User: Which surface does the binder cover on this target, a metal-binding protein from Actinomycetota?

Target: MFIDLNDLALRGGERHQRVYSLDVAPVVLGGAGYQVLVPDGVKVAVNRVAGGFLLDVSLDARVYGPCARCLQEAVLEVHAEQQEFAATAKGGWEGTELSEFIEELVADISAITREALVLALPAQIVCAPECKGLCPRCGHDLNVGCCACGPEGIDERWGVLKDLRLGDDVAP

Starting minibinder: DEYIRIRLYIIYERLERLAEYYKKQGSEDGYRLYFFLQKLIRRIKRILKAYENFREARRRRQQ

Backbone model:
């Protein structure tokens, strides 16, 4: 979704603000995919300021996917906000101060929204802050009980096979 | 590596304060500098998250 900043016809000091309905593609964190819902839409505020436009993109997202520790479903609610600046005159530091999401004063709101969300997300999404995760040796969910593996137990590098319990019965 | 993470966090906080100072100037140069600093801040955020993902991946492989 794009907004042409010149088409807003903003004068100095004026502000344009609107909420847009926008579908956000799934995000990948740590190799896992997460679905994104933005129930209240994306708020875009554009201010005409000295030398250009200041954009403020904000949203509240609900993110669904596997817990990074135990793989059960996790839900995270996150607020994301990002500001962009679009200069009306070229120059400065060879464009290093220009937004990569705004070209010829046309702003890619979808791209800004996605970056704002990715930056606001934690490195990992967990089902609860105190989630104990899975035992790396046997794959048991440590949130529901202890496993037979001790802290100093045998390191079985084929832990993914523990769901089938073939590693314990078949492997030496 | 903990030393590097702490240093990046300190730089991140100083850059945020500096960015807000320039935004408050209300001048064209102020907004350009504000946004340049915001781009640096975003890079630091990405580095810190990449570091956490790398630590988690390494921890899982070592267990």
């Amino acid at each position: 979704m794009f907004i042409d900043l010149n088409d807003l016809a903003l004068r100095g000091g004026e502000r344009h603000q609107r909420v847009y309905s926008l579908d956000v593609a799934p995000v990948v964190l740590g190799g896992a995919g997460y679905q994104v819902l933005v129930p209240d839409g994306v708020k875009v505020a554009v201010n005409r300021v000295a030398g250009g436009f200041l954009l403020d993109v904000s949203l509240d997202a609900r993110v669904y996917g596997p817990c990074a520790r135990c793989l059960q479903e996790a839900v995270l609610e996150v607020h994301a906000e990002q500001q962009e600046f679009a200069a009306t005159a070229k120059g400065g530091w060879e464009g290093t101060e220009l937004s990569e999401f705004i070209e010829e004063l046309v702003a890619d709101i979808s791209a800004i929204t996605r970056e704002a969300l990715v930056l606001a997300l934690p490195a990992q999404i967990v089902c609860a802050p105190e989630c104990k995760g899975l035992c790396p040796r046997c794959g048991h969910d440590l949130n529901v009980g202890c496993c037979a593996c001790g802290p100093e137990g045998i390191d079985e590098r084929w832990g993914v096979l523990k769901d089938l319990r073939l590693g314990d019965d078949v492997a030496p | 590596d903990e030393y590097i993470r702490i240093r990046l966090y300190i730089i991140y906080e100083r850059l945020e304060r500096l960015a807000e100072y320039y935004k408050k100037q209300g001048s064209e140069d102020g907004y350009r500098l504000y946004f340049f600093l915001q781009k640096l801040i975003r890079r630091i955020k990405r580095i810190l998250k990449a570091y956490e993902n790398f630590r988690e991946a390494r921890r899982r492989r070592q267990q």

Advisor: Mainly through its second helix, it covers the target's strand from Q82 to F85, the region around W93 and E97, and the helix bearing E115 and L119 with the loop beyond. All structures and binding outcomes here are computed predictions, not measurements.

User: Would the Y31F+F35Y variant bind more weakly than the start, or more strongly?

Advisor: More strongly, the predictions say, so it becomes the incumbent, the design that replacements build on. In the second helix, F31 sheds a hydroxyl and trades target V49 and A50 for the greasy L54, while Y35 gains one and hydrogen-bonds to target E84. The pose shifts, and either replacement could be responsible.

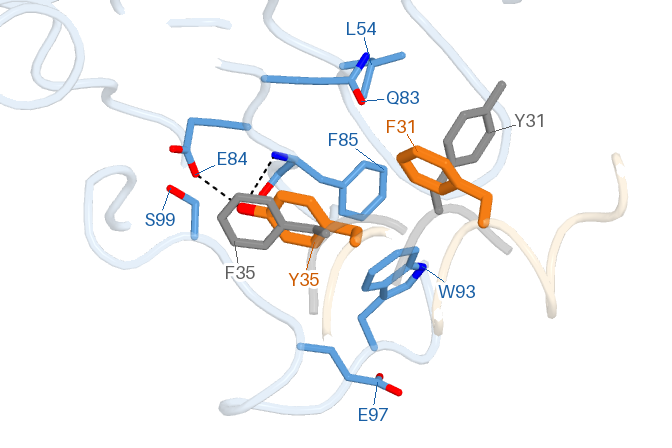
Y31F+F35Y near target L54, E84 and F85, with old side chains gray, new ones orange and target residues blue. Only one of the repeated predictions is pictured each time, with dashes for its possible hydrogen bonds; only those that persist from model to model count as bonds in the text.

User: Tell me plainly whether Y35Q+R46F helps or harms binding.

Advisor: It harms predicted binding greatly, leaving no reliable pose. The binder gives up a ring against target F85 and W93 and a salt bridge to target E115; both losses plausibly matter.

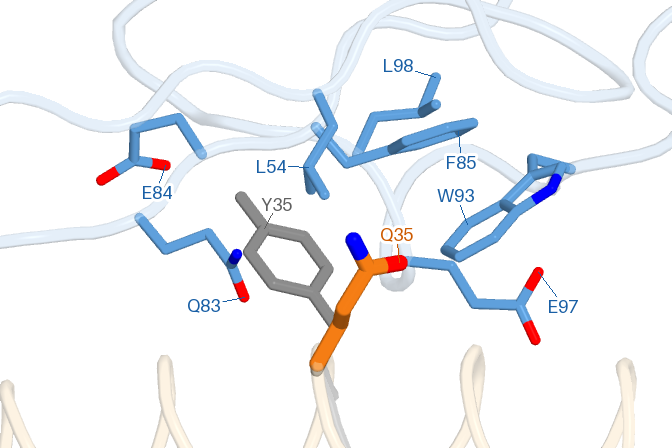
Y35Q laid onto the earlier pose, near target E84, F85 and W93.

User: Could Y34E+R60Q weaken the interaction?

Advisor: Yes, severe weakening is predicted, with no dependable placement. Binder Y34 only grazes target Q83, whereas R60 lies against target G30 and A68 and hydrogen-bonds to the target's own Y34. That suggests R60 is the greater loss, without proving it.

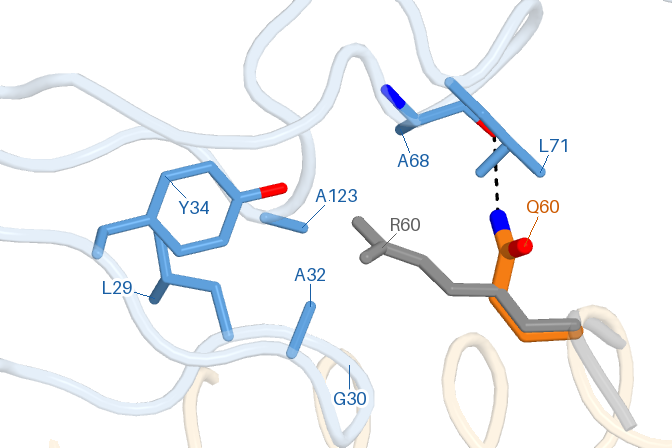
R60Q near target G30, Y34 and A68.

User: Does F36M+K49F+R59F still hold the target as well as before?

Advisor: No, its modelled hold is far weaker. F49 reaches target L29 and V118, but phenylalanine side chains cannot reproduce the hydrogen bonds from K49 and R59 to the target backbone at L121 and A68. M36 leaves target T96 and scarcely meets W93.

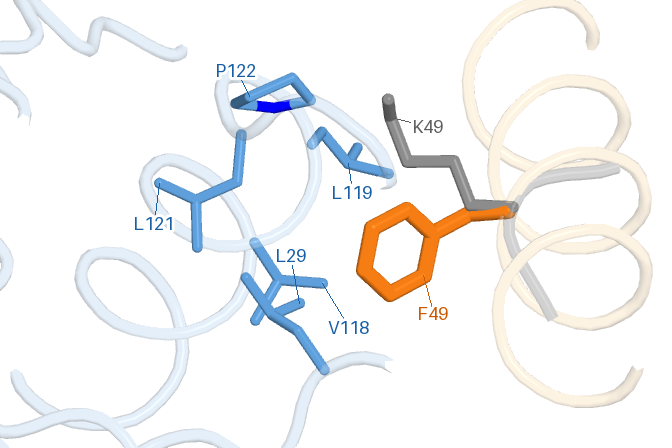
K49F near target L29, V118 and L121.

User: Estimate whether R32Y+E56I+R60K improves, impairs or maintains binding.

Advisor: It is expected to impair it. Y32 rests on target F85 but forfeits the salt bridge to E97, while I56 and K60 lose hydrogen bonds to target Q124 and Y34, respectively. The new packing apparently cannot repay those polar losses.

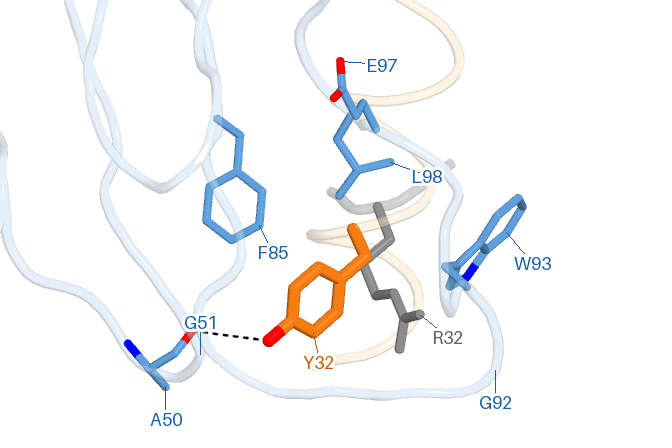
R32Y near target F85, W93 and E97.

User: Would N53R+R60Y bind more weakly than the incumbent, or more strongly?

Advisor: Far more weakly, by prediction, and its pose is uncertain. Binder N53 hydrogen-bonds to the target's G30 backbone, and R60 to target Y34. A longer side chain and a rigid ring may fit those spots poorly.

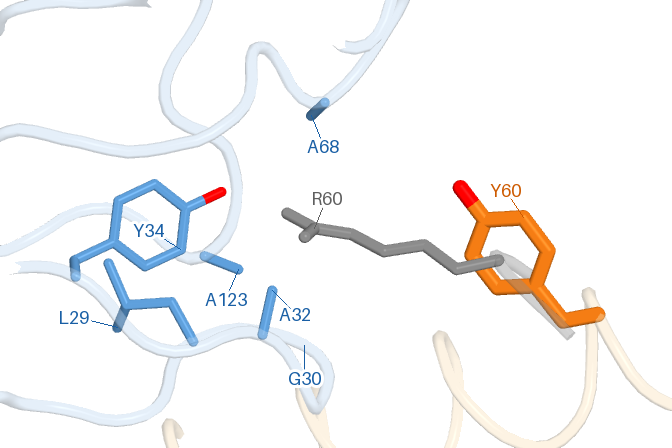
R60Y laid onto the earlier pose, near target G30, Y34 and A68.

User: Does E20S+K45L help or harm, plainly put?

Advisor: It helps predicted binding, and both replacements carry forward. In the first helix, E20 has no stable partner, whereas the small, neutral S20 hydrogen-bonds to target Q83. Binder E2 and Y9 also engage target A123 and L119. Position 45 skims target L119 either way, so serine seems the likelier contributor, though it is not tested alone.

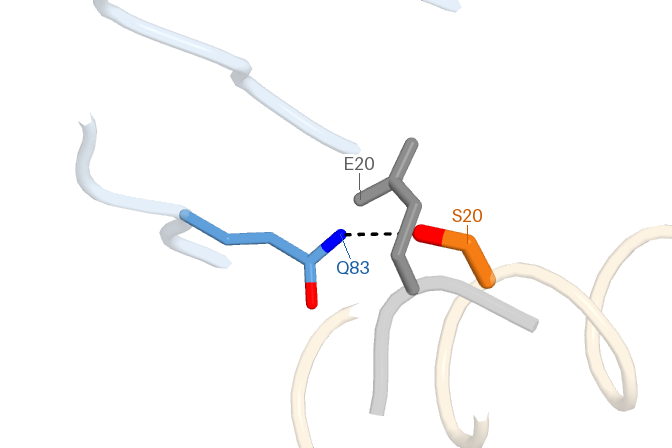
E20S beside target Q83, with the old binder laid onto the new pose.

User: Could R5A+R42K+K49A weaken the interaction?

Advisor: Yes, drastically in the prediction, which finds no convincing pose. Binder R42 bridges target E84 and E115 and bonds to the Q83 backbone, a network that lysine's single amino group may not span. K49A also removes bonds to the target backbone, while R5 has only glancing contacts to lose.

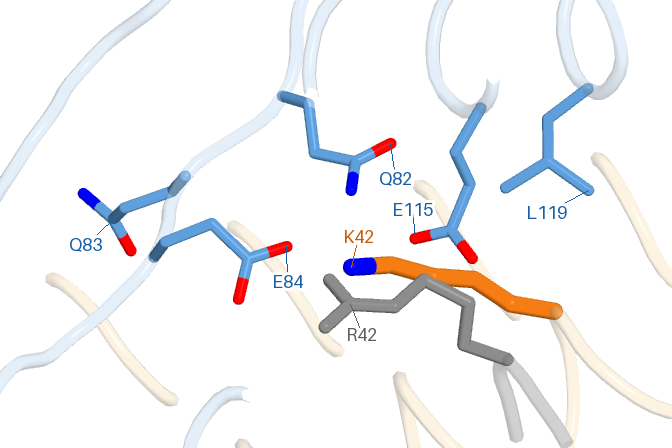
R42K near target Q83, E84 and E115.

User: Does E16Q+K23R+Y35F hold on as well as the incumbent?

Advisor: Yes, and it is predicted to hold better, making it the new incumbent. Q16 removes a negative charge near target D56 and E81, plausibly easing repulsion, and makes a backbone hydrogen bond with target Q83. The restored F35 loses a bond to the target's F85 backbone but adds packing against L54, Q83 and E97. Binder R23 also reaches target L54, though near the like-charged R15. Their individual contributions remain unresolved.

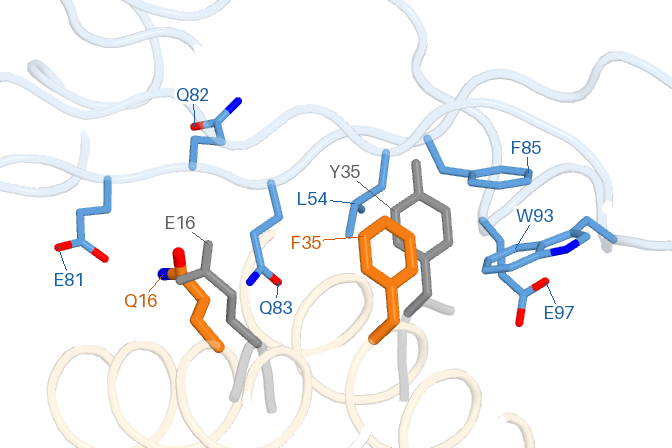
E16Q+Y35F near target L54, E81, Q83 and F85.

User: Do you estimate that E28Q+K39R improves, impairs or maintains binding?

Advisor: It sharply impairs computed binding. Binder position 28 stays peripheral, and R39 adds bonds to the target backbone at T96 and E97. However, the pose shifts and binder E2 and Y9 leave target A123 and L119, which may outweigh the local gain.

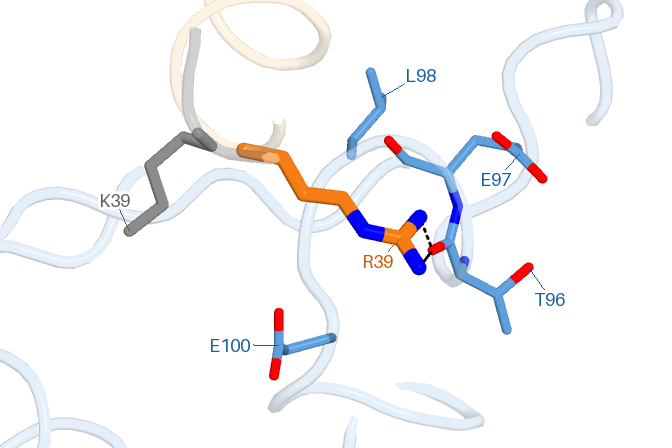
K39R near target T96, E97 and E100, with the old binder laid onto the new pose.

User: Would K39R+E52R bind more weakly or more strongly?

Advisor: Much more weakly, as modelled. R39 gains a salt bridge to target E100, but R52 nearly loses target A123. Again the binder moves and sheds those first-helix contacts, casting suspicion on the shared K39R.

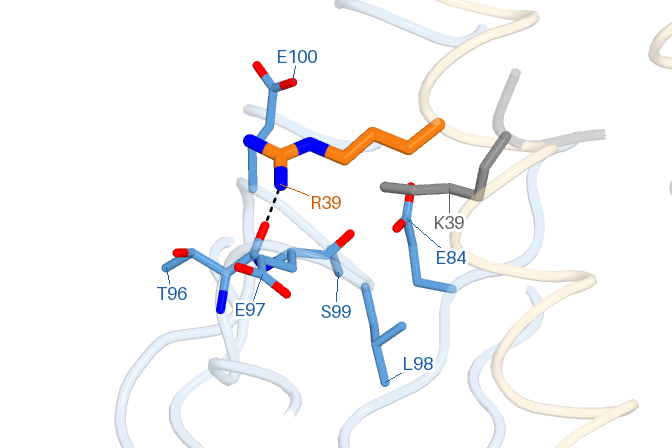
K39R near target T96 and E100.

User: Tell me whether F35S+R42L helps or harms.

Advisor: It is predicted to harm binding badly, with no trustworthy pose. Serine is probably too small for the target patch around L54, F85 and W93, and leucine cannot form salt bridges with target E84 and E115.

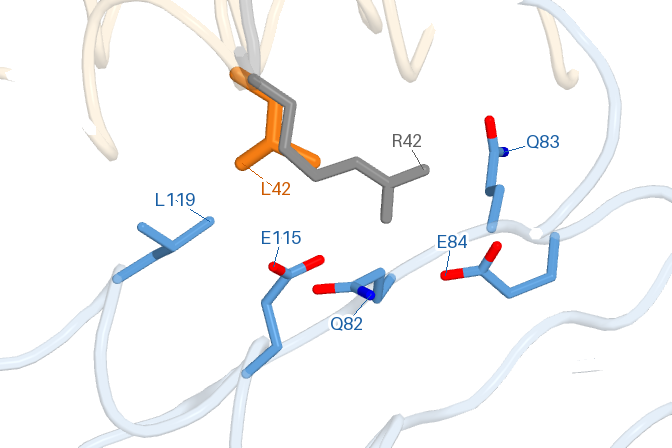
R42L laid onto the earlier pose, near target E84, E115 and L119.

User: Could E2R+R46K weaken the interaction?

Advisor: Unlikely; predicted binding stays similar, and the incumbent remains. K46 keeps the salt bridges to target E100 and E115, suggesting that positive charge suffices here. R2 loses target A123, perhaps offset by new bonds from binder R5 and E52 to the target backbone.

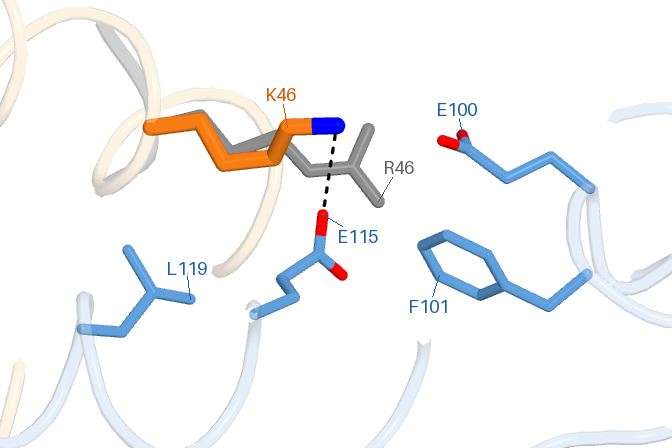
R46K near target E100, E115 and L119.

User: Does F36M+E52S still hold on as well?

Advisor: No, it is expected to hold less well. The flexible M36 trades target E97 for W93 and L98, while the short S52 hardly reaches target A123. The pose shifts and binder E2 and Y9 lose contacts, possibly explaining the decline.

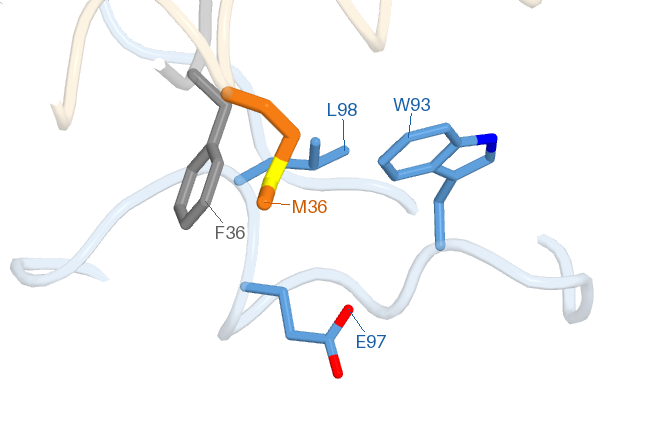
F36M near target W93, E97 and L98, with the old binder laid onto the new pose.

User: Estimate whether F31P+R42H+E52Y improves, impairs or maintains binding.

Advisor: Heavy impairment is predicted, without a settled pose. Proline removes a ring from target L54 and W93 and may distort the helix. Histidine, shorter and mostly neutral, probably cannot sustain R42's salt bridges. Y52's effect near target A123 is unclear.

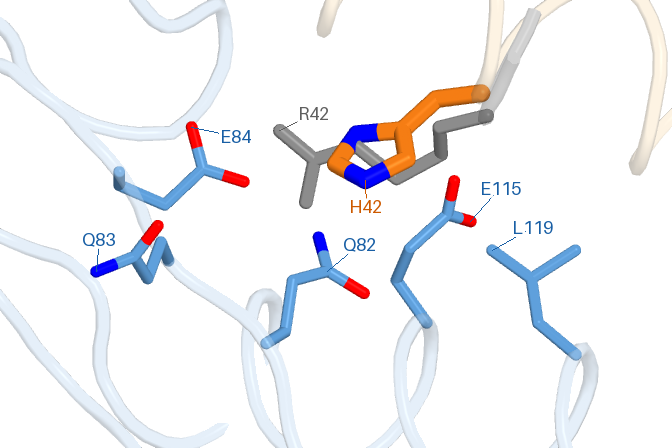
R42H near target Q82, E84 and E115.

User: Would R23L+E56A bind more weakly or more strongly?

Advisor: More weakly, by prediction. L23 removes the charge near target R15 and moves from target L54 to V49. But A56 cannot hydrogen-bond to target Q124, and nearby binder R59 and R60 lose their bonds too, suggesting a loosened helix end.

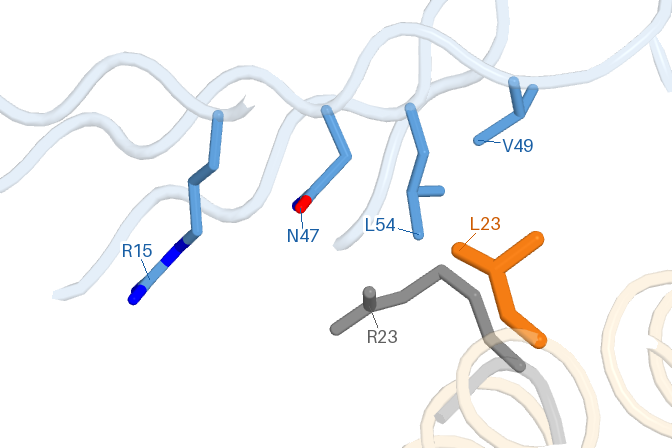
R23L near target R15, V49 and L54.

User: Plainly, does Y9N+A57N help or harm?

Advisor: It harms modelled binding. Y9's ring covers target L119 and A120, whereas the smaller, polar N9 merely brushes L119. Binder position 57 meets target G30 either way, so lost hydrophobic packing is the likelier cause.

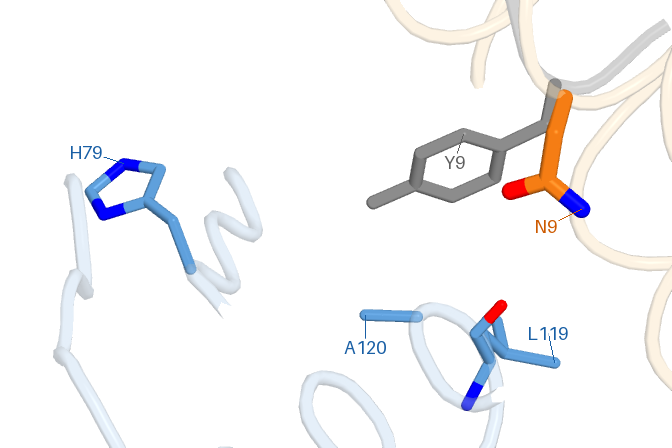
Y9N near target H79, L119 and A120.

User: Which design comes out best overall?

Advisor: The one carrying E16Q+E20S+K23R+Y31F+K45L, with position 35 back to phenylalanine. It is predicted to bind far better than the start, with a confidently modelled interface.

Final sequence: DEYIRIRLYIIYERLQRLASYYRKQGSEDGFRLYFFLQKLIRRILRILKAYENFREARRRRQQ

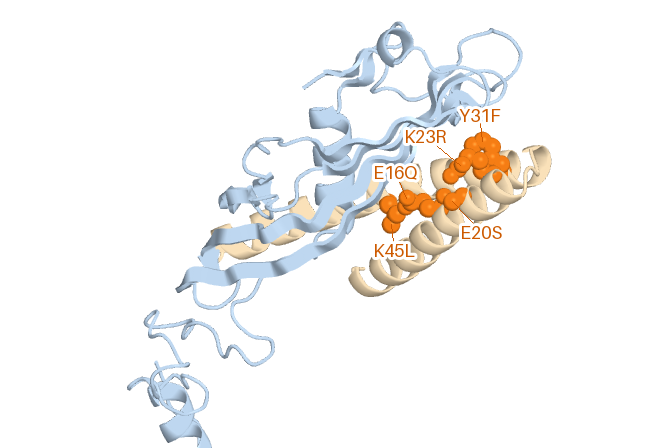
The final complex, with the target pale blue, the binder pale orange and side chains that differ from the start as orange spheres.

User: What does this target want from a binder?

Advisor: Since replacements come in groups, preferences at single positions are inferences. The predictions favor aromatic rings at binder positions 31 and 35, against the target's L54, F85 and W93 patch, and at 9, against target L119. They favor neutral polar side chains at 16 and 20, beside target Q83. The target's acidic E84, E97, E100 and E115 suit arginine at binder 32 and 42, and arginine or lysine at 46. Farther along, binder K49, N53, E56, R59 and R60 supply hydrogen bonds worth keeping.

The predictions disfavor removing those rings, replacing R42 or R60, trading that hydrogen-bonding stretch for hydrophobic side chains, and putting arginine at 39, where new local bonds come with lost first-helix contacts.